Scientist: The surface we're discussing is the face of a DUF4468 domain-containing protein from Antarcticibacterium, possibly just one domain of it. The binder covers the edges of several strands plus neighboring loops, a mix of greasy patches, polar groups and charges of both signs. The binder is a nanobody.
Target sequence: MKITLLFLLVLTTTSGISQEVYTSHATQHFPSAEVISMDRVITVDDQKITIKSVTNENKVKIQTLQITGKVTNYDNGYSFVEYRCTTRNSRSPSTVIIKKDRPSFITLLQPSLTDHNTLEELKILLDR
Starting nanobody sequence: QVQLQESGGGLVQPGGSLRLSCAASGSISSINSMGWYRQTPGNQRELVATISNRGVTVYADSLKGRFTISRENAENTVYLQMNSLKPEDTAIYYCKYLSLDDDFKPLNYWGQGTQVTVSS

In silico complex, binder last:
Amino acid sequence: MKITLLFLLVLTTTSGISQEVYTSHATQHFPSAEVISMDRVITVDDQKITIKSVTNENKVKIQTLQITGKVTNYDNGYSFVEYRCTTRNSRSPSTVIIKKDRPSFITLLQPSLTDHNTLEELKILLDR
Amino acid sequence: QVQLQESGGGLVQPGGSLRLSCAASGSISSINSMGWYRQTPGNQRELVATISNRGVTVYADSLKGRFTISRENAENTVYLQMNSLKPEDTAIYYCKYLSLDDDFKPLNYWGQGTQVTVSS
Repeated sequence: MKITLLFLLVLTTTSGISQEVYTSHATQHFPSAEVISMDRVITVDDQKITIKSVTNENKVKIQTLQITGKVTNYDNGYSFVEYRCTTRNSRSPSTVIIKKDRPSFITLLQPSLTDHNTLEELKILLDR
Repeated sequence: QVQLQESGGGLVQPGGSLRLSCAASGSISSINSMGWYRQTPGNQRELVATISNRGVTVYADSLKGRFTISRENAENTVYLQMNSLKPEDTAIYYCKYLSLDDDFKPLNYWGQGTQVTVSS
């Protein structure tokens, strides 16, 4: 069993590509702080961020954010990575913010689909 | 379209209790948040409590312990049990329903509000 697990991990990694994987069961919407329960898997590699979301009807939605810029910021002794991203559908740029060490949530900032002059802020609450 | 029917407001003496109800009907999503906000004249609506489709709750810090939100998903109904009511709890209480469309865009719906008055 241990050997099989290690073998599968080696087989699933791509040579020369680093990937971080996060799971989530809830997303907080701001400014109201309302929480929606939804299962998500977030993957981050050098080129893109993929957000796989599963609805209660087991319908799968995949959002792919292409990374166009990456900045490491420091705040109160913690390092954060800020990813500037675009989508395939030519919408306004979005921003993903992840604390480098043991993040508890991922922040997604994106333009509102109903009011292009406002930003929607989501905190994707990570499992742990 | 979602319609919200609020009930349970009224006049109560300090220390009393009320139970608010809000039933959602129409195009109900299985992924949603329901809850309560309140508003006094001249102020913005403020969070009271919300509950997700899987029972995850959020409360305003000052109200935790006195107010309890619950829901019955079979009826698409949310309840707010308000205990130990104080005059400062006097407000219009609005039911709110939040869901996502097929593109995961937020859809917000508000009730018409129900008056809660706490006075001796």

Colleague: Number each chain sequentially from its first residue, not by an antibody scheme. On the target, Val35, Ile36 and Met38 give the greasy character, Glu34 and Asp39 are acidic, and Lys59 and Lys61 are basic. The nanobody's CDR2 lies along target residues 34 to 39, while its long CDR3 reaches from Glu34 across to Lys61 and Leu113. One caution: every structure and every binding effect here is computed, read from a structure prediction model's scoring of the interface, and none is measured.

Scientist: Then start in CDR2. Binder Ser52 touches target Val35 and Ile36 and hydrogen-bonds to Ser37. How does p.Ser52Tyr look for binding?

Colleague: Poor; predicted binding deteriorates sharply, so the parent stays as it is. The model can't settle on a reliable placement for this mutant, so there are no new contacts to read. My inference is size: a bulky ring replaces a very small side chain where the binder already sits close to the target.

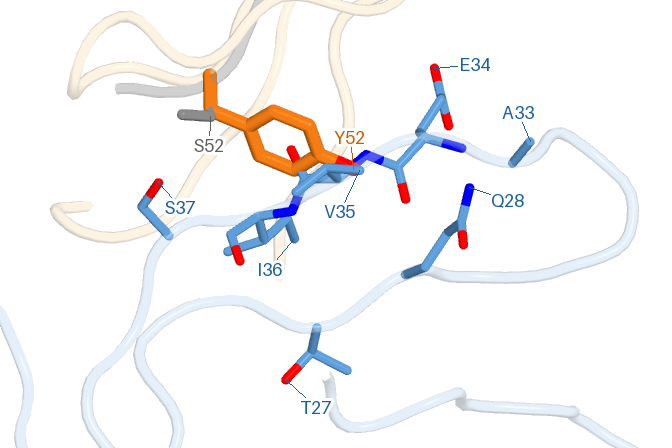
Close-up of p.Ser52Tyr laid onto the parent's pose, with the old side chain in gray, the new one in orange and target residues in blue, among them Val35, Ile36 and Ser37. Dashes in these pictures mark polar contacts in a single prediction; only those that persist from model to model count as bonds in the text.

Scientist: Tyrosine also brings a hydroxyl. What happens to binding of the target when the binder carries p.Ser52Phe, which replaces the same Ser52 contacts with a plain ring?

Colleague: Binding probably deteriorates, again by a large margin, and the parent is kept. Here too the predicted complex is too uncertain to yield contacts. Since the ring fails with or without its hydroxyl, bulk remains the likelier problem, though loss of serine's hydrogen bond to Ser37 could contribute.

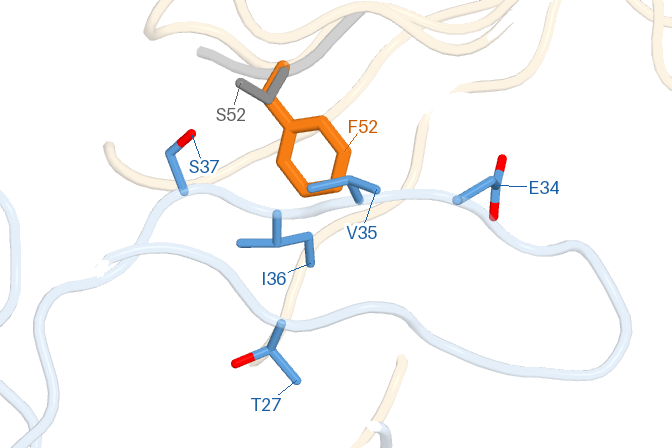
Close-up of p.Ser52Phe laid onto the parent's pose, with target residues Glu34, Val35, Ile36 and Ser37 among those drawn.

Scientist: Over to CDR3. Binder Phe104 lies against target Met38, Ser53, Thr55 and Lys61. I'm planning to introduce p.Phe104Thr. What happens to binding?

Colleague: Predicted binding decreases severely, and the parent is unchanged. The model loses its grip on how this mutant docks, so no replacement contacts can be listed. Threonine is smaller and more polar than phenylalanine, so it probably can't fill the same greasy role beside Met38.

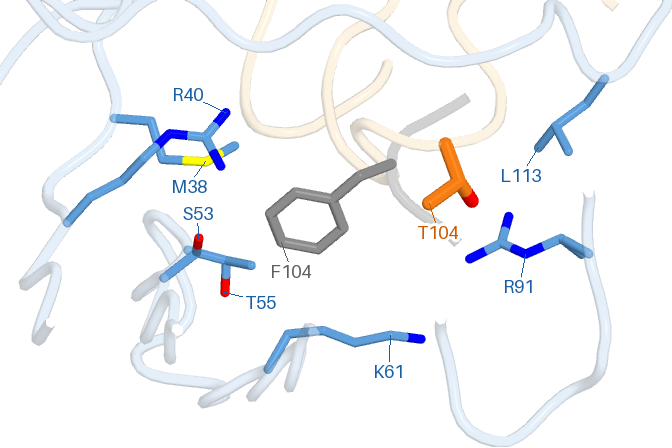
Close-up of p.Phe104Thr laid onto the parent's pose, with target residues Met38, Ser53, Thr55 and Lys61 among those drawn.

Scientist: Back in CDR2, binder Arg54 rests on target Ser37, forms a salt bridge with Asp39 and hydrogen-bonds to Asn56. Statement: p.Arg54Asp would impair recognition of the target. True?

Colleague: True, recognition would be impaired according to the prediction, plainly though not as drastically as in the mutants so far. The parent stays. Asp54 still touches Ser37, but the salt bridge and the hydrogen bond are gone. Nearby, binder Tyr37 no longer packs against Glu34, nor Ser52 against Ile36. The simplest inference is charge: an acidic side chain now sits near the target's acidic Asp39.

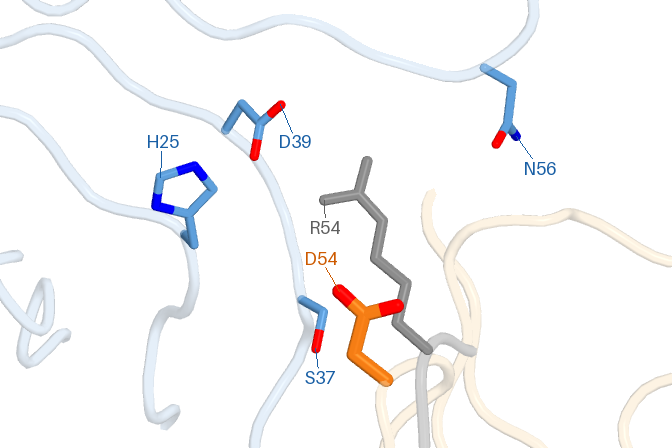
Close-up of p.Arg54Asp, with target residues His25, Ser37, Asp39 and Asn56 drawn.

Scientist: There's a second basic residue, in CDR3: binder Lys96, which packs against target Glu34 and forms a salt bridge with it. If the binder carried p.Lys96Glu, would its binding to the target get stronger?

Colleague: No, it would weaken instead, and by a lot, in the model's estimate. The parent carries on. No trustworthy pose comes back for this mutant, so its contacts are unknown. Charge again offers the likely reason, because the mutation sets glutamate opposite glutamate where there was an attractive pair.

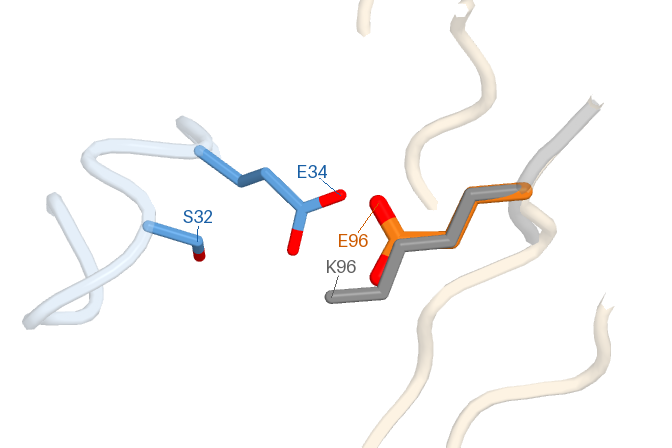
Close-up of p.Lys96Glu laid onto the parent's pose, with target residues Ser32 and Glu34 drawn.

Scientist: Now CDR1. Binder Ser30 packs on target Asn56, and its backbone hydrogen-bonds to the same residue. In terms of binding, is the p.Ser30Leu variant an improvement or a regression over the running best?

Colleague: Neither; it is predicted to perform on par, so the parent is retained. Leu30 only grazes Asn56, and the backbone hydrogen bond is no longer seen. Losing those contacts at no visible cost suggests that they contribute little to the predicted binding.

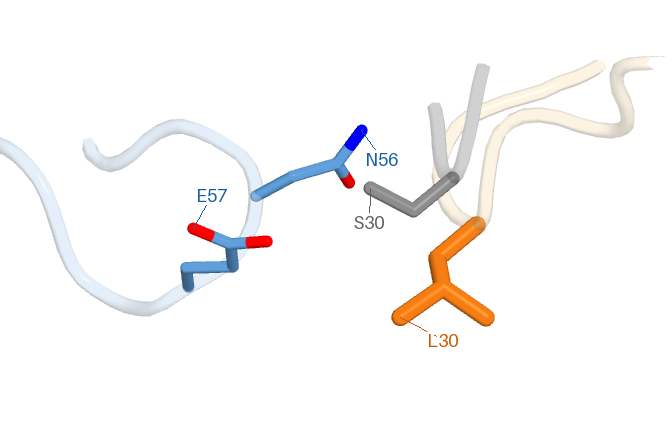
Close-up of p.Ser30Leu, with target residues Asn56 and Glu57 drawn.

Scientist: Same position, same starting contacts, but an aromatic: how does p.Ser30Phe look for binding?

Colleague: Unremarkable, with predicted binding essentially unchanged and the parent still in place. Phe30 also makes only marginal contact with Asn56, without the backbone hydrogen bond. A large ring is tolerated here, unlike at position 52, which suggests there is more room around residue 30 but little for a greasy group to gain.

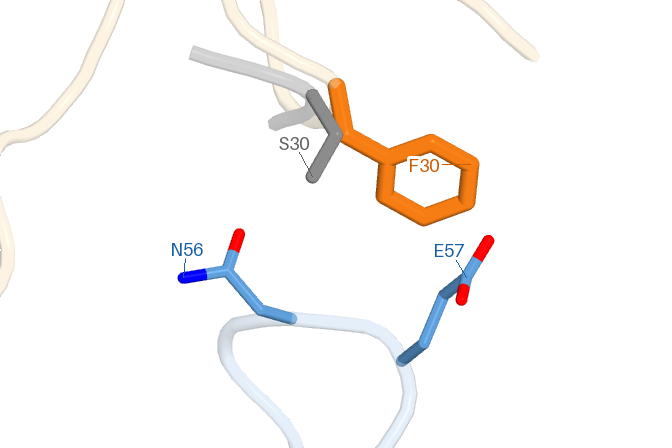
Close-up of p.Ser30Phe, with target residues Asn56 and Glu57 drawn.

Scientist: Let's return to Arg54, with its contact to Ser37, salt bridge to Asp39 and hydrogen bond to Asn56. What happens to binding of the target when the binder carries p.Arg54Lys?

Colleague: Binding probably stays level, and the parent is not replaced. Lys54 keeps the contact with Ser37, but neither the salt bridge nor the hydrogen bond appears in its model. Elsewhere, binder Tyr37 gains contact with target Ser32, Leu47 with Ala33, and Val58 with Gln28, which may compensate. Compared with the aspartate mutant, keeping a positive charge near Asp39 seems to matter more than keeping arginine's exact contacts.

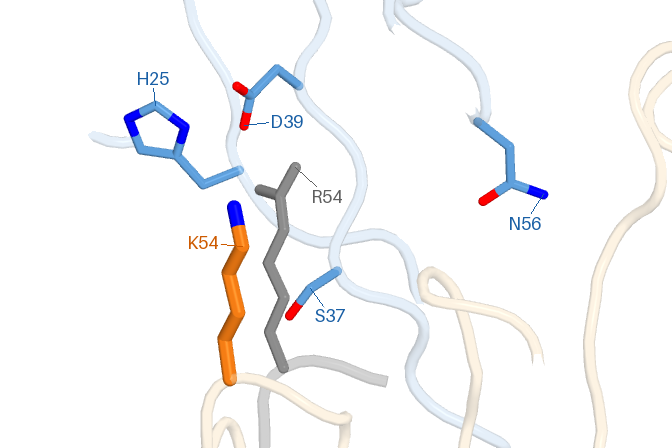
Close-up of p.Arg54Lys, with target residues His25, Ser37, Asp39 and Asn56 drawn.

Scientist: In CDR3, binder Leu100 sits against target Ile36. I'm planning to introduce p.Leu100Met. What happens to binding?

Colleague: Binding stays put in the prediction, and so does the parent. Met100 keeps the contact with Ile36. Both side chains are hydrophobic and similar in size, so an even result is reasonable.

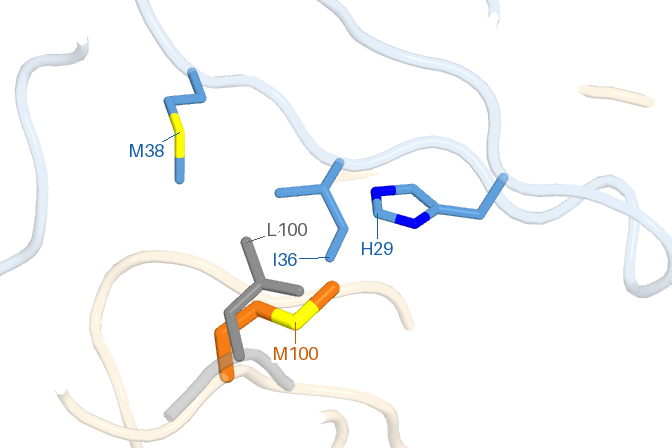
Close-up of p.Leu100Met, with target residues His29, Ile36 and Met38 drawn.

Scientist: Further along CDR3, binder Pro106 has only slight contact with target His29 and Glu120. Statement: p.Pro106Gln would impair recognition of the target. True?

Colleague: Not true; recognition would improve, by a clear step in the prediction. This mutant becomes the parent, so p.Pro106Gln is carried forward. Gln106 itself still makes only slight contact, with His29, Phe30 and Glu120. The larger changes are elsewhere: binder Asn53 now packs on Ser37 and hydrogen-bonds to its backbone, and Leu100 reaches His29, while Ile31 loses Asn56. The direct contacts don't explain the gain, and whether those distant shifts cause it is uncertain.

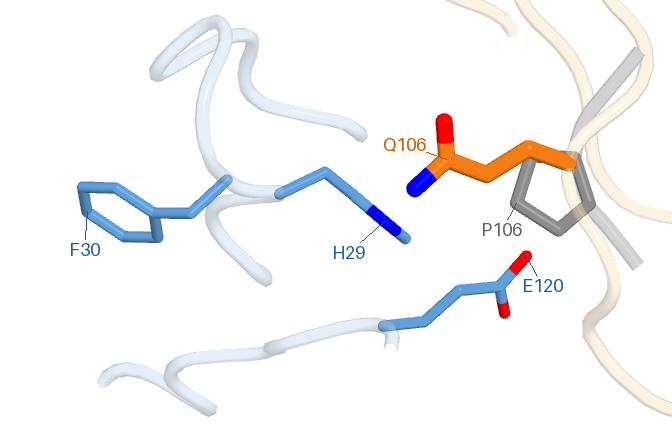
Close-up of p.Pro106Gln, with target residues His29, Phe30 and Glu120 drawn.

Scientist: So the parent now has Gln106. In it, binder Phe104 touches target Met38, Ser53, Thr55, Lys61 and also Gln63. If the binder carried p.Phe104Tyr, would its binding to the target get stronger?

Colleague: No, it would weaken instead, and the predicted drop is large. The Gln106 parent stands. Tyr104 keeps Met38, Thr55 and Lys61 but loses Ser53 and Gln63. Binder Ser29 and Asn53 also lose their hydrogen bonds to Asn56 and the Ser37 backbone. New hydrogen bonds from binder Ser33 to the Val35 backbone and from Tyr37 to the Ser32 backbone don't make up for it. Tyrosine is phenylalanine plus a hydroxyl, so the added polarity is probably unwelcome here, which would also fit the threonine result.

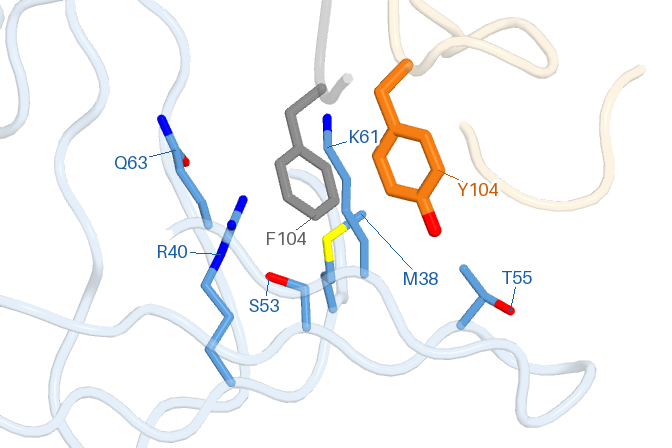
Close-up of p.Phe104Tyr, with target residues Met38, Ser53, Thr55, Lys61 and Gln63 among those drawn.

Scientist: Keep the same parent and the same Phe104 contacts, but use an aliphatic residue. In terms of binding, is the p.Phe104Leu variant an improvement or a regression over the running best?

Colleague: An improvement, and a clear one as predicted. The parent now carries p.Pro106Gln + p.Phe104Leu. Leu104 holds Met38, Ser53, Lys61 and Gln63, giving up Thr55. Around it, binder Leu100 gains contact with Met38 and a backbone hydrogen bond to Asn56, and Asp102 hydrogen-bonds to Thr55, though Asn53 no longer packs on Ser37. I infer that this spot wants a greasy side chain without a hydroxyl, and that it need not be aromatic.

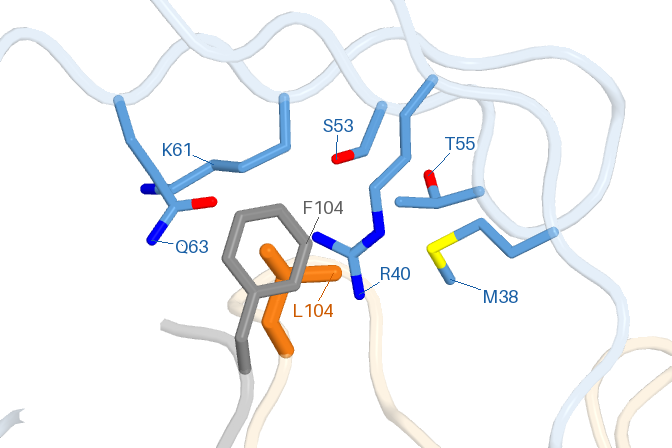
Close-up of p.Phe104Leu, with target residues Met38, Ser53, Thr55, Lys61 and Gln63 among those drawn.

Scientist: Next door, binder Lys105 packs on target Leu113 in this parent. How does p.Lys105Phe look for binding?

Colleague: Poor; predicted binding deteriorates, plainly but not drastically, and the parent is kept. Phe105 still meets Leu113, and binder Asn53 and Leu98 gain contact with Ser37 and His29. Against that, Leu100 and Asp102 lose their hydrogen bonds to Asn56 and Thr55, and Val58 loses Val35. Perhaps the bulky ring disturbs the rest of the loop, costing more than its own greasy contact returns.

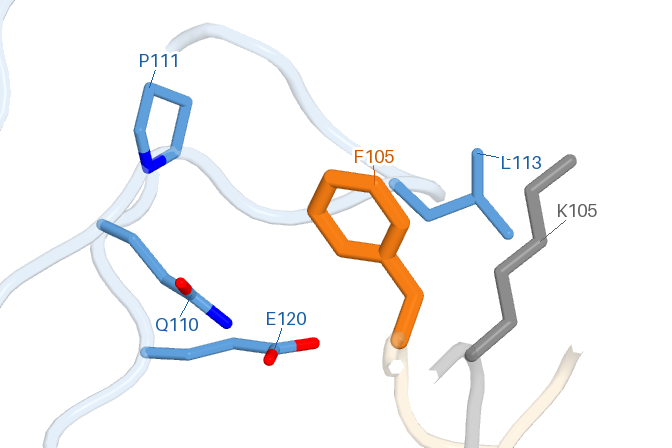
Close-up of p.Lys105Phe, with target residues Gln110, Pro111, Leu113 and Glu120 drawn.

Scientist: In CDR1, the side chain of binder Ser33 hydrogen-bonds to the backbone of target Val35. What happens to binding of the target when the binder carries p.Ser33Thr?

Colleague: Binding probably improves, again by a clear step. The parent becomes p.Pro106Gln + p.Phe104Leu + p.Ser33Thr. Thr33 keeps the hydrogen bond to the Val35 backbone, as its hydroxyl allows. Yet the model also loses the Ser29 hydrogen bond to Asn56 and the packing of Thr50 on Glu34 and Ser52 on Ile36. So the contact changes don't account for the gain.

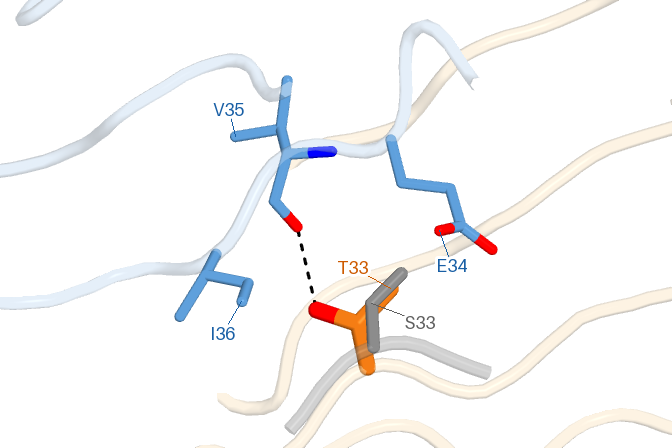
Close-up of p.Ser33Thr, with target residues Glu34, Val35 and Ile36 drawn.

Scientist: Position 52 once more. In the current parent, binder Ser52 hydrogen-bonds to target Ser37. I'm planning to introduce p.Ser52Thr. What happens to binding?

Colleague: Predicted binding stays put, and the parent remains. Thr52 keeps the hydrogen bond and adds packing on Val35, Ile36 and Ser37, but binder Val56 loses its own contact with Val35. The gain and the loss may roughly cancel. Threonine is also far smaller than the aromatic residues that do badly here.

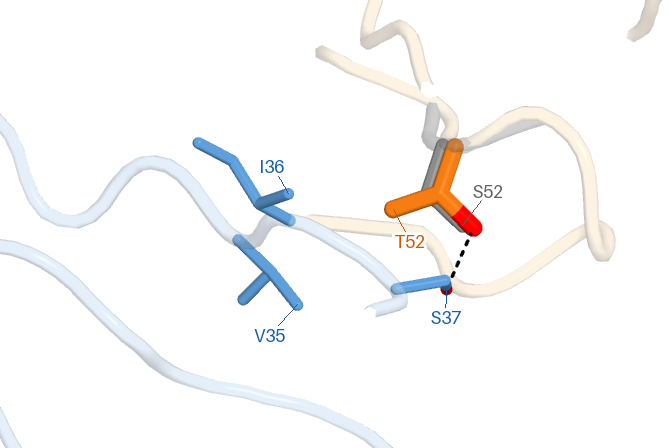
Close-up of p.Ser52Thr, with target residues Val35, Ile36 and Ser37 drawn.

Scientist: Which design is the overall best, then, and what does its interface look like?

Colleague: The one with p.Ser33Thr + p.Phe104Leu + p.Pro106Gln, predicted to bind far better than the starting design. Its modelled interface is confident, with Lys96 bridging to Glu34, Arg54 to Asp39, Asp102 to Lys59 and Asp103 to Lys61. Gln106 now hydrogen-bonds to His29. Whether it really binds is unknown.
Final nanobody sequence: QVQLQESGGGLVQPGGSLRLSCAASGSISSINTMGWYRQTPGNQRELVATISNRGVTVYADSLKGRFTISRENAENTVYLQMNSLKPEDTAIYYCKYLSLDDDLKQLNYWGQGTQVTVSS

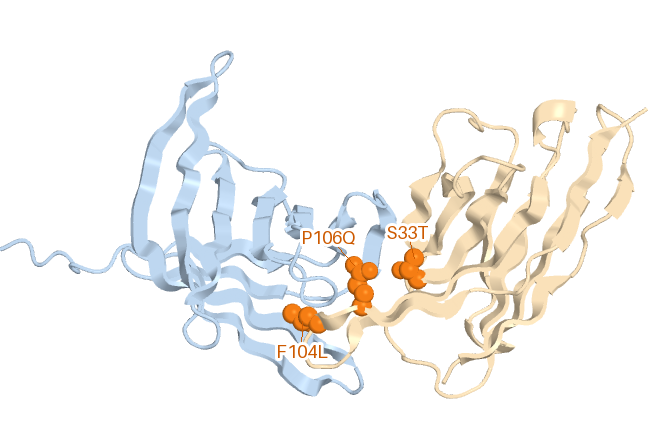
The whole final complex, with the target in pale blue, the nanobody in pale orange, and the side chains that differ from the start, at positions 33, 104 and 106, as orange spheres.

Scientist: What does this target want from a binder?

Colleague: The predictions favor matching its charges first. Binder position 96 should be basic to face Glu34; glutamate there is among the worst choices. Position 54 should also be basic, near Asp39: arginine and lysine come out alike, and aspartate is worse. Asp102 and Asp103 pair with the target's lysines in the final model, but no mutation tests them.

Next comes the greasy part of CDR3. Position 104 favors leucine over phenylalanine, and both over tyrosine or threonine, so avoid hydroxyls there. Position 100 accepts leucine or methionine against Ile36. At position 105, lysine is favored over phenylalanine.

Close to the strand, position 52 needs a small side chain that can hydrogen-bond to Ser37. Serine and threonine serve equally, while large aromatics should be avoided. Position 33 favors threonine over serine, and position 106 glutamine over proline, though the contacts explain neither preference well. Position 30 tolerates serine, leucine or phenylalanine, so it is a poor place to look for gains.